# Point mutations in a minibinder against a NifU family SUF system FeS assembly protein

The target was a NifU family SUF system FeS assembly protein from Actinomycetes.

Target sequence: MGELDELYQQIILDAARERHGEGSLAAPEGESYQVNTLCGDKVNMQVALSEDGERLEHLAWQGDGCSISQASISIMNDLLAGQSVDRLSKLYEIFREMMDGRGKELPEEQADELEDAAAFVGVAKFPMRIKCALLGWMALREATDEAIAQRAKG

Starting binder sequence: GPTPEEYANMNKKELKKELDKILFSLGITLEDYKKMTPEQVKAKLKKKKGSEEEVVFYYILMRAIYKRLQ

A model of the two together, with the target as the first chain:
């Protein structure tokens, strides 16, 4: 195991322990509950958009599961809180491509954009863990889509 | 230098010291670092480290430490 793999493992462990963004929103505009029934991972992701509807102004989540899912949700929350909806779309596409790549290294620029989420490149080697890593991202995408739809109904 | 596990167990004061050591070896201040792109940081690291693997490792390590200090 190389030093970089060890560093990625420590980033994952730290994120799982810190649970960035864990909590709840009083008035979420979008909300998504996701369960990985194979391992029992679960998350409820809550979103409130900025006044212009372009940014993820407030994110919160509640959940439980394996350290992979918890780390992924924690890192995702830290990476995307306050960021644009377009940024979510871009990073989610990169993250999914990484998970589909079976452990293949990302182009340097894409790895830099993912920041700590790039630590999950090794997780992609284990098909059963891919669902754990994606759970929170799917929940955020879905909660964000709901928030946008609510604003459109106006 | 310290292993990834050792860094993970450091408190903020120890992490600050380690980041300062790395910055001094690169000839940059923390204020410089805050304004630099990933490419600029990696360019500085390439001048001091012998391999691309070390460059990537230290780039990611510095970012991880910096985030923990915030």
């Amino acid at each position: 195991m190389g030093e970089l793999d060890e560093l990625y493992q420590q980033i994952i462990l730290d994120a799982a322990r810190e649970r960035h963004g864990e909590g709840s929103l009083a008035a979420p505009e979008g909300e998504s509950y996701q369960v990985n029934t194979l391992c029992g991972d679960k998350v409820n992701m809550q979103v409130a958009l900025s006044e212009d509807g372009e940014r993820l102004e407030h994110l919160a989540w509640q959940g439980d599961g394996c350290s992979i899912s918890q780390a992924s949700i924690s890192i995702m929350n830290d990476l995307l809180a306050g960021q644009s909806v377009d940024r979510l779309s871009k990073l989610y596409e990169i993250f999914r491509e990484m998970m589909d790549g079976r452990g293949k290294e990302l182009p340097e620029e894409q790895a830099d954009e993912l920041e700590d989420a790039a630590a999950f490149v090794g997780v992609a080697k284990f098909p059963m863990r891919i669902k754990c890593a994606l759970l929170g991202w799917m929940a955020l995408r879905e909660a964000t889509d709901e928030a946008i739809a609510q604003r459109a109904k106006g | 230098g310290p292993t990834p596990e050792e860094y993970a167990n450091m408190n903020k004061k120890e992490l600050k010291k380690e980041l300062d050591k790395i910055l001094f070896s690169l000839g940059i201040t923390l204020e410089d670092y805050k304004k630099m792109t990933p490419e600029q940081v990696k360019a500085k690291l390439k001048k001091k480290k012998g391999s691309e693997e070390e460059v990537v490792f230290y780039y990611i390590l510095m970012r991880a430490i910096y985030k923990r200090l915030q």

All structures and outcomes reported here were computed, and none was measured.

## Round 1: R63Y

Binder R63, on helix 5, lay against target E115, hydrogen-bonded to its backbone and formed a salt bridge with target D116. R63Y was predicted to make the binder far looser than the starting design, which remained the running best. The variant could not be placed reliably, plausibly because neutral tyrosine cannot supply arginine's charge to this acidic patch.

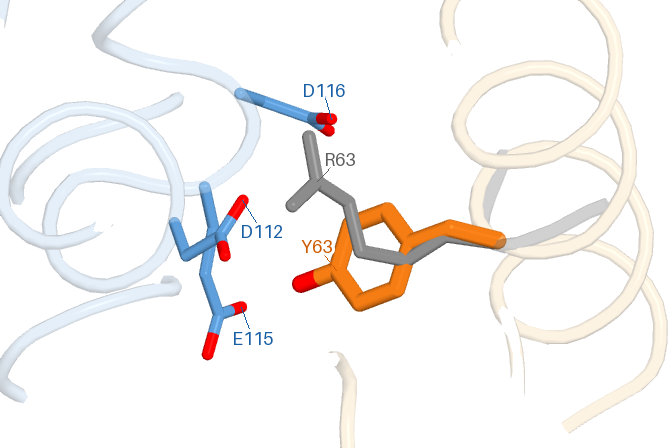
R63Y overlaid on the earlier pose, with the old side chain gray, the new one orange and target D112, E115 and D116 blue. Here and below, any dashes link polar atoms that lie close in one sampled model; the discussion ignores those that don't recur across predictions.

## Round 2: Y59I

Binder Y59, also on helix 5, only grazed target D112. Modelling of Y59I indicated severely impaired binding. No dependable binding mode emerged, a result that so marginal a contact did not explain.

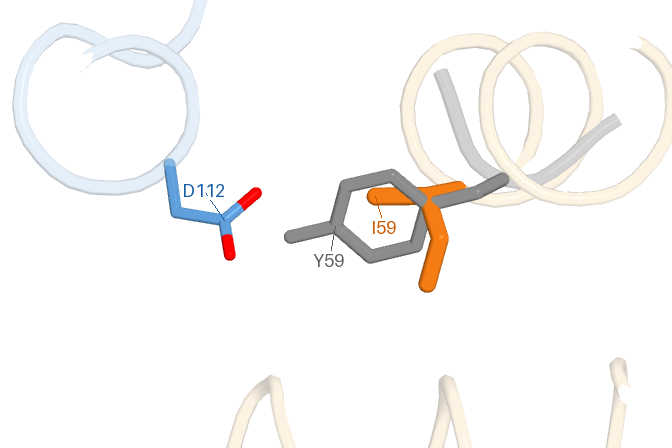
Y59I beside target D112.

## Round 3: R63N

R63N replaced the binder arginine that engaged target E115 and D116. Predicted affinity turned out much lower. The binder's placement became uncertain; asparagine can form hydrogen bonds, but probably lacked the reach and charge needed here.

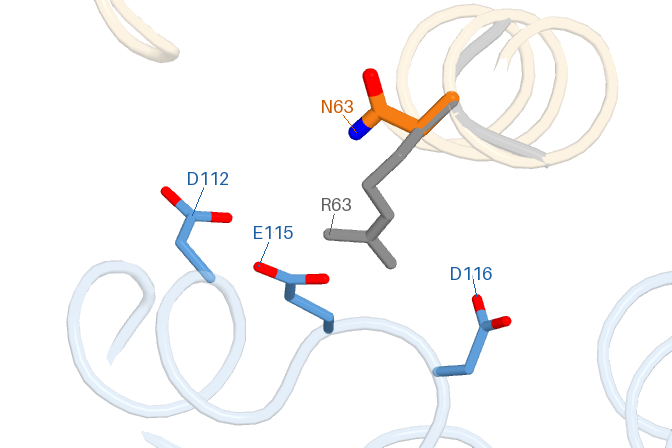
R63N overlaid on the earlier pose, with target D112, E115 and D116.

## Round 4: I60V

Binder I60, on helix 5, rested against target L7 and Y8. Carrying I60V, the binder showed improved predicted binding and became the running best. Valine kept both contacts and added target L4, while binder Y7 gained contact with target L7 and Q10. Removing one carbon may have let the helices settle together more closely.

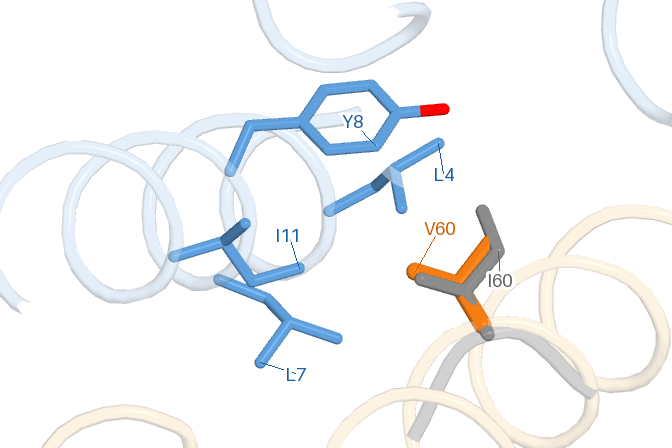
I60V with target L4, L7, Y8 and I11.

## Round 5: V60W

Binder V60 sat against target L4, L7 and Y8. With V60W, binding was expected to be far poorer than for the running best. Tryptophan contacted target Y8, I11, E115, D116 and A118, while target E115 lost its hydrogen bond from binder R63 and its salt bridge with binder K67. The bulky ring apparently spilled out of the hydrophobic site and disturbed the neighbouring polar contacts.

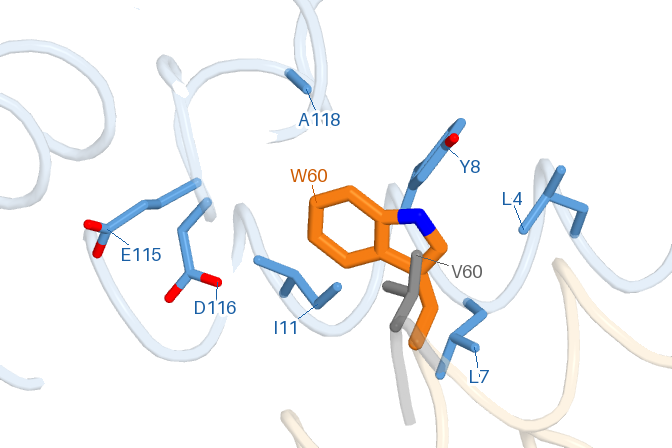
V60W with target L4, L7, Y8, I11, E115, D116 and A118.

## Round 6: V60L

V60L exchanged the binder valine facing target L4, L7 and Y8 for another aliphatic residue. In predicted binding, the variant was strongly impaired. It had no well-defined position on the target. Because the equally large isoleucine had been tolerated, the likely problem was shape: leucine branches farther from the backbone.

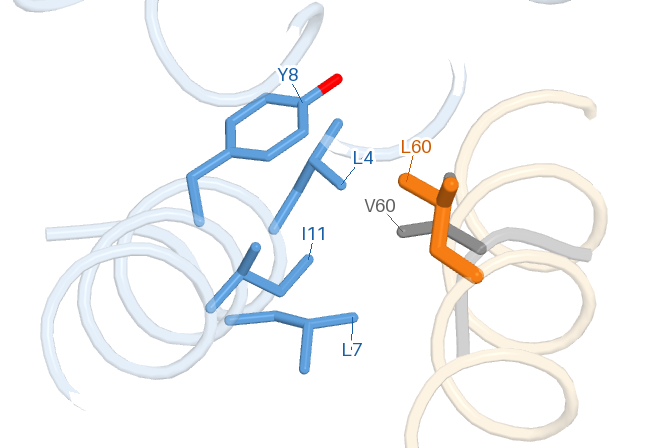
V60L with target L4, L7, Y8 and I11.

## Round 7: F57W

Binder F57, on helix 5, contacted target E3 and L7. F57W was computed to give a much looser binder than the running best. Tryptophan kept these contacts and added target L4, but the binder shifted and its K67 lost the salt bridge to target E115. The larger ring may have fitted only by displacing the helix.

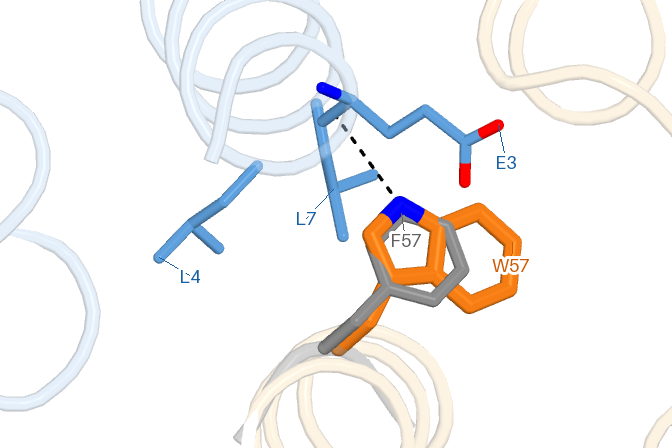
F57W with target E3, L4 and L7.

## Round 8: R63K

R63K conserved the positive charge of the binder residue facing target E115 and D116. The prediction was greatly impaired binding. No reliable complex was obtained, suggesting that charge alone could not replace arginine's flat guanidinium group and its multiple hydrogen-bond donors.

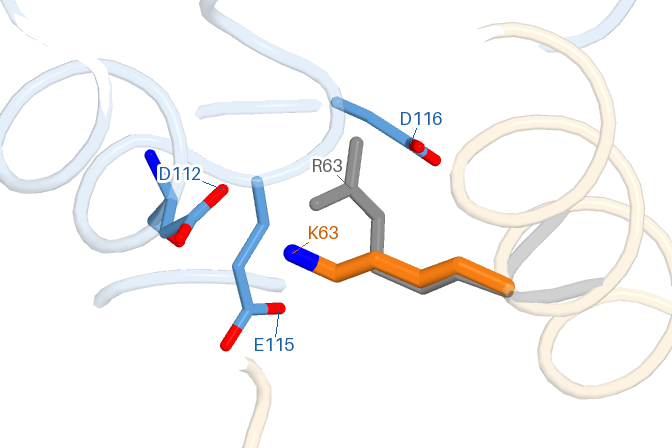
R63K overlaid on the earlier pose, with target D112, E115 and D116.

## Round 9: F57L

F57L removed the binder ring that lay over target E3 and L7. Computed affinity came out far lower. The binding mode was unresolved; leucine, though hydrophobic, probably could not reproduce the broad face of an aromatic ring.

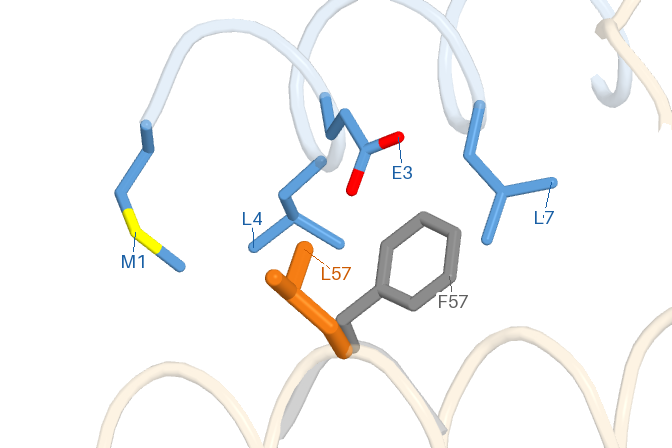
F57L overlaid on the earlier pose, with target M1, E3, L4 and L7.

## Round 10: V60D

Binder V60 provided a nonpolar surface for target L4, L7 and Y8. Carrying V60D, the binder was heavily impaired in predicted binding relative to the running best. Its location was uncertain, consistent with the cost of burying a carboxylate among hydrophobic side chains.

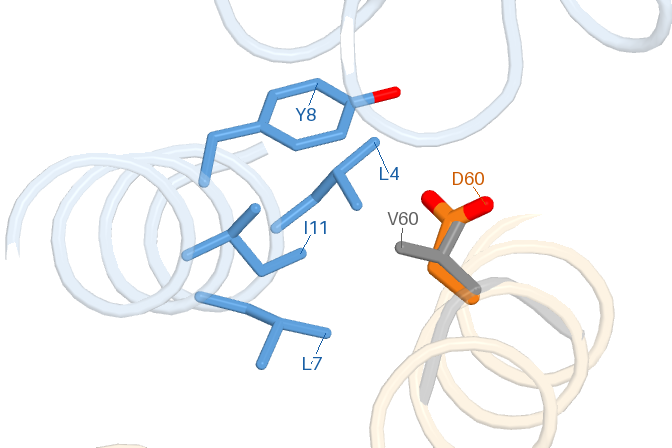
V60D overlaid on the earlier pose, with target L4, L7, Y8 and I11.

## Round 11: K67N

In the running best, binder K67, late in helix 5, formed a salt bridge with target E115. With K67N, binding was predicted to be much poorer. No trustworthy arrangement was found, probably because the short, neutral amide could not maintain the attraction to the acidic patch.

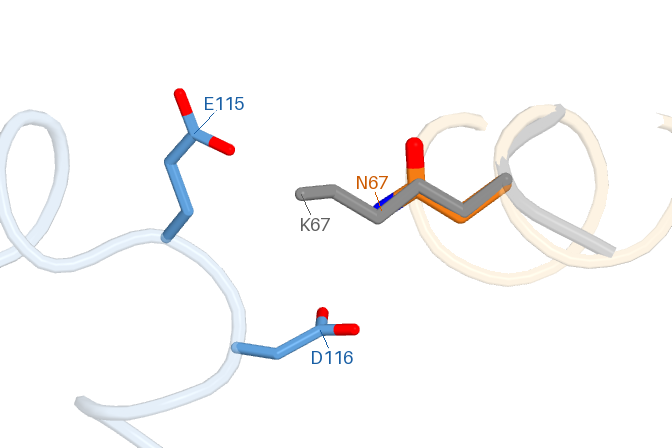
K67N overlaid on the earlier pose, with target E115 and D116.

## Round 12: V60E

V60E put glutamate in place of the binder valine contacting target L4, L7 and Y8. In modelled binding, the variant was severely impaired. It again lacked a credible placement. The longer chain apparently did not relieve the penalty for negative charge at this nonpolar site.

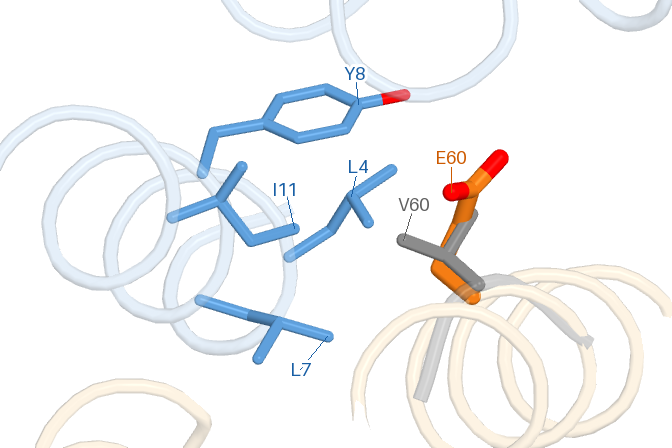
V60E overlaid on the earlier pose, with target L4, L7, Y8 and I11.

## Round 13: A64Y

Binder A64, on helix 5, touched target I11. A64Y was predicted to make the binder tighter, and I60V/A64Y became the running best. Tyrosine contacted target L7, I11 and D14 and hydrogen-bonded to D14, although binder Y7 lost its contacts with target L7 and Q10. The ring likely filled space that alanine had left open while bringing its hydroxyl to the carboxylate.

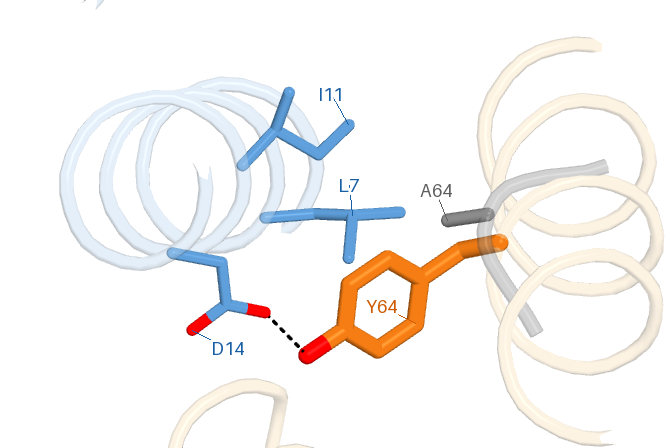
A64Y with target L7, I11 and D14.

## Round 14: R63N

R63N was repeated on I60V/A64Y, in which binder R63 still engaged target E115 and D116. Modelling indicated impaired binding, though the drop was smaller than in round 3. Asparagine made no persistent contact with the target. The improved packing elsewhere may have cushioned the loss of arginine.

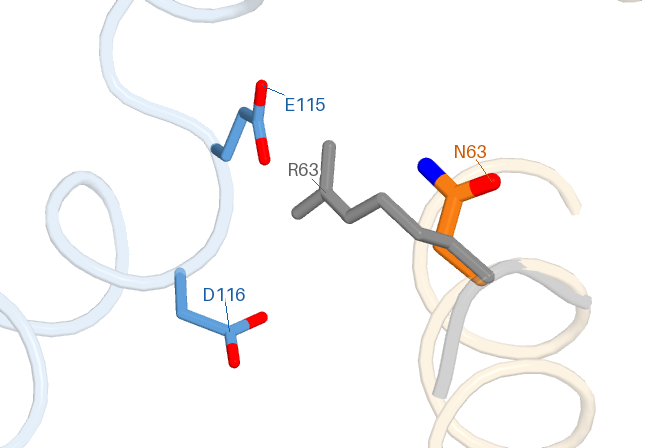
R63N with target E115 and D116.

## Round 15: P4V

Binder P4, on helix 1, lay against target E6 and L7. Predicted affinity following P4V turned out higher, making P4V/I60V/A64Y the running best. Valine retained both contacts and added target Q10, while binder P38 gained contact with target D112. The branched side chain may have covered the target helix better and subtly adjusted the binder's seating.

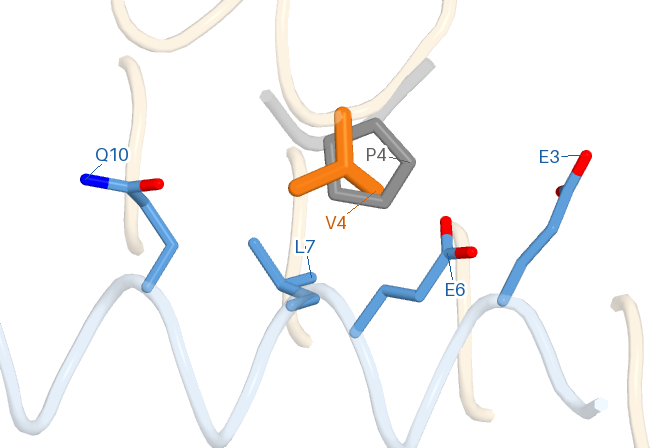
P4V with target E3, E6, L7 and Q10.

## Round 16: R63H

Binder R63 had retained its bonds to target E115 and D116. Carrying R63H, the binder was impaired in computed binding relative to the running best. Histidine only brushed those residues, and binder K67 switched its salt bridge from target E115 to target D78. The shorter, mostly neutral side chain seemed unable to anchor this patch.

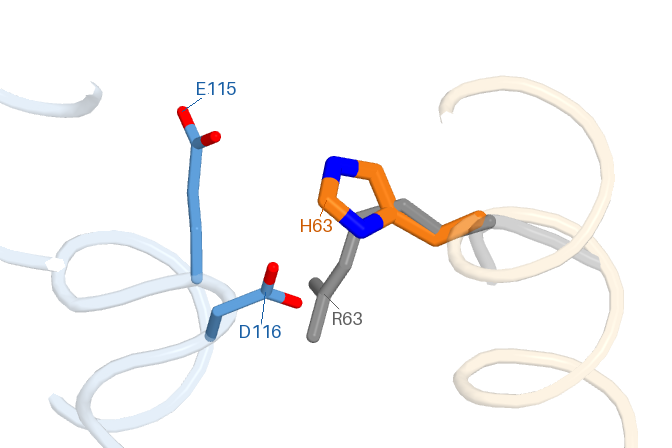
R63H with target E115 and D116.

## Round 17: Y59H

Binder Y59 made only glancing contact with target D112. With Y59H, binding was expected to be comparable, and the running best was kept. Histidine touched D112 just as lightly. Together with Y59I, this suggested a preference for an aromatic ring, although the contacts did not show why.

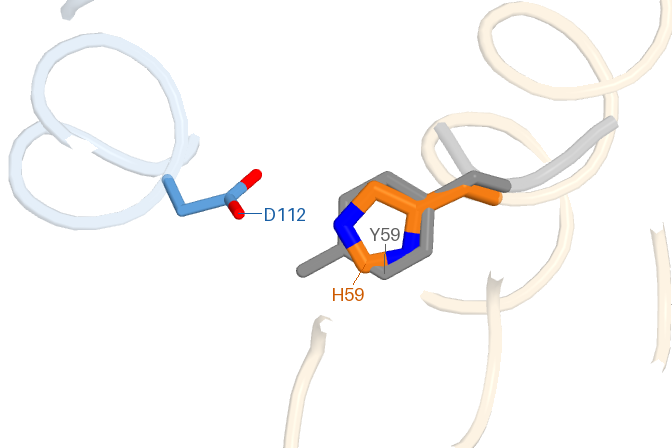
Y59H beside target D112.

## Round 18: F57Y

F57Y added a hydroxyl to the binder ring resting on target E3 and L7. In predicted binding, the variant was essentially unchanged, and it was not carried forward. Tyrosine kept those contacts and added target L4, while binder K67 lost its salt bridge to target E115. The conserved six-membered ring probably preserved the important packing.

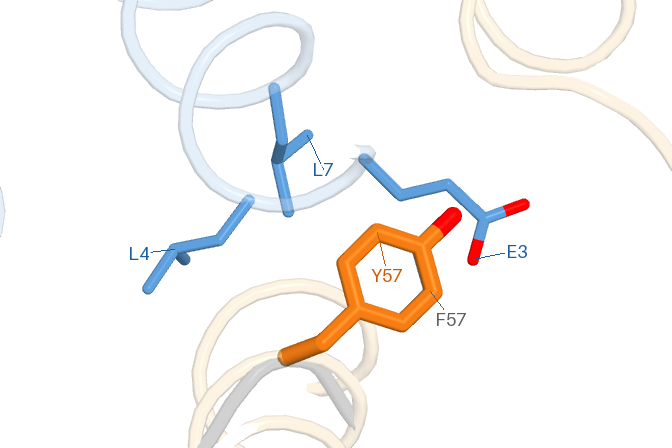
F57Y with target E3, L4 and L7.

## Final design and target preferences

The overall best design was P4V/I60V/A64Y. It was predicted to bind far better than the starting design, and its interface was modelled with confidence.

Final binder sequence: GPTVEEYANMNKKELKKELDKILFSLGITLEDYKKMTPEQVKAKLKKKKGSEEEVVFYYVLMRYIYKRLQ

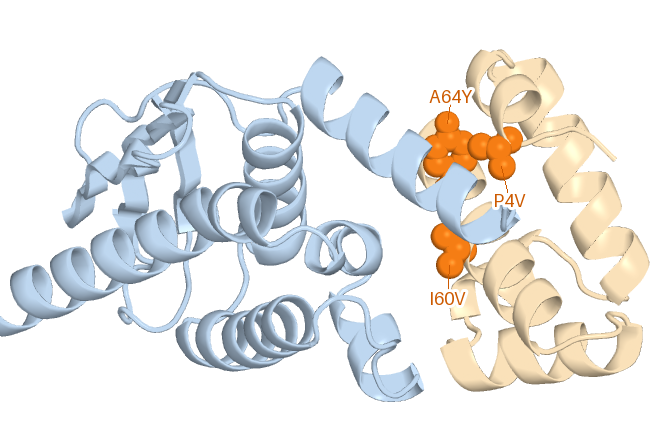
The final complex, with the target pale blue, the binder pale orange and the side chains changed by P4V/I60V/A64Y as orange spheres.

The predictions favored closely fitted hydrophobic contacts between binder helix 5 and the target helix bearing L4, L7, Y8 and I11. Binder position 60 preferred a small, β-branched side chain, with valine ahead of isoleucine. Position 57 accepted phenylalanine or tyrosine, and position 64 benefited from a tyrosine reaching target D14. Binder L61, which was not varied, and valine at binder position 4 added to the packing around target L7.

At the acidic patch of target E115 and D116, the predictions favored long, positively charged side chains: arginine specifically at binder position 63, and lysine at 67. Binder K42 paired with target E108 and D112, but its contribution was untested.

The predictions disfavored leucine, tryptophan or an acidic residue at binder position 60, leucine or tryptophan at 57, isoleucine at 59, asparagine at 67 and every replacement tried for R63, including lysine.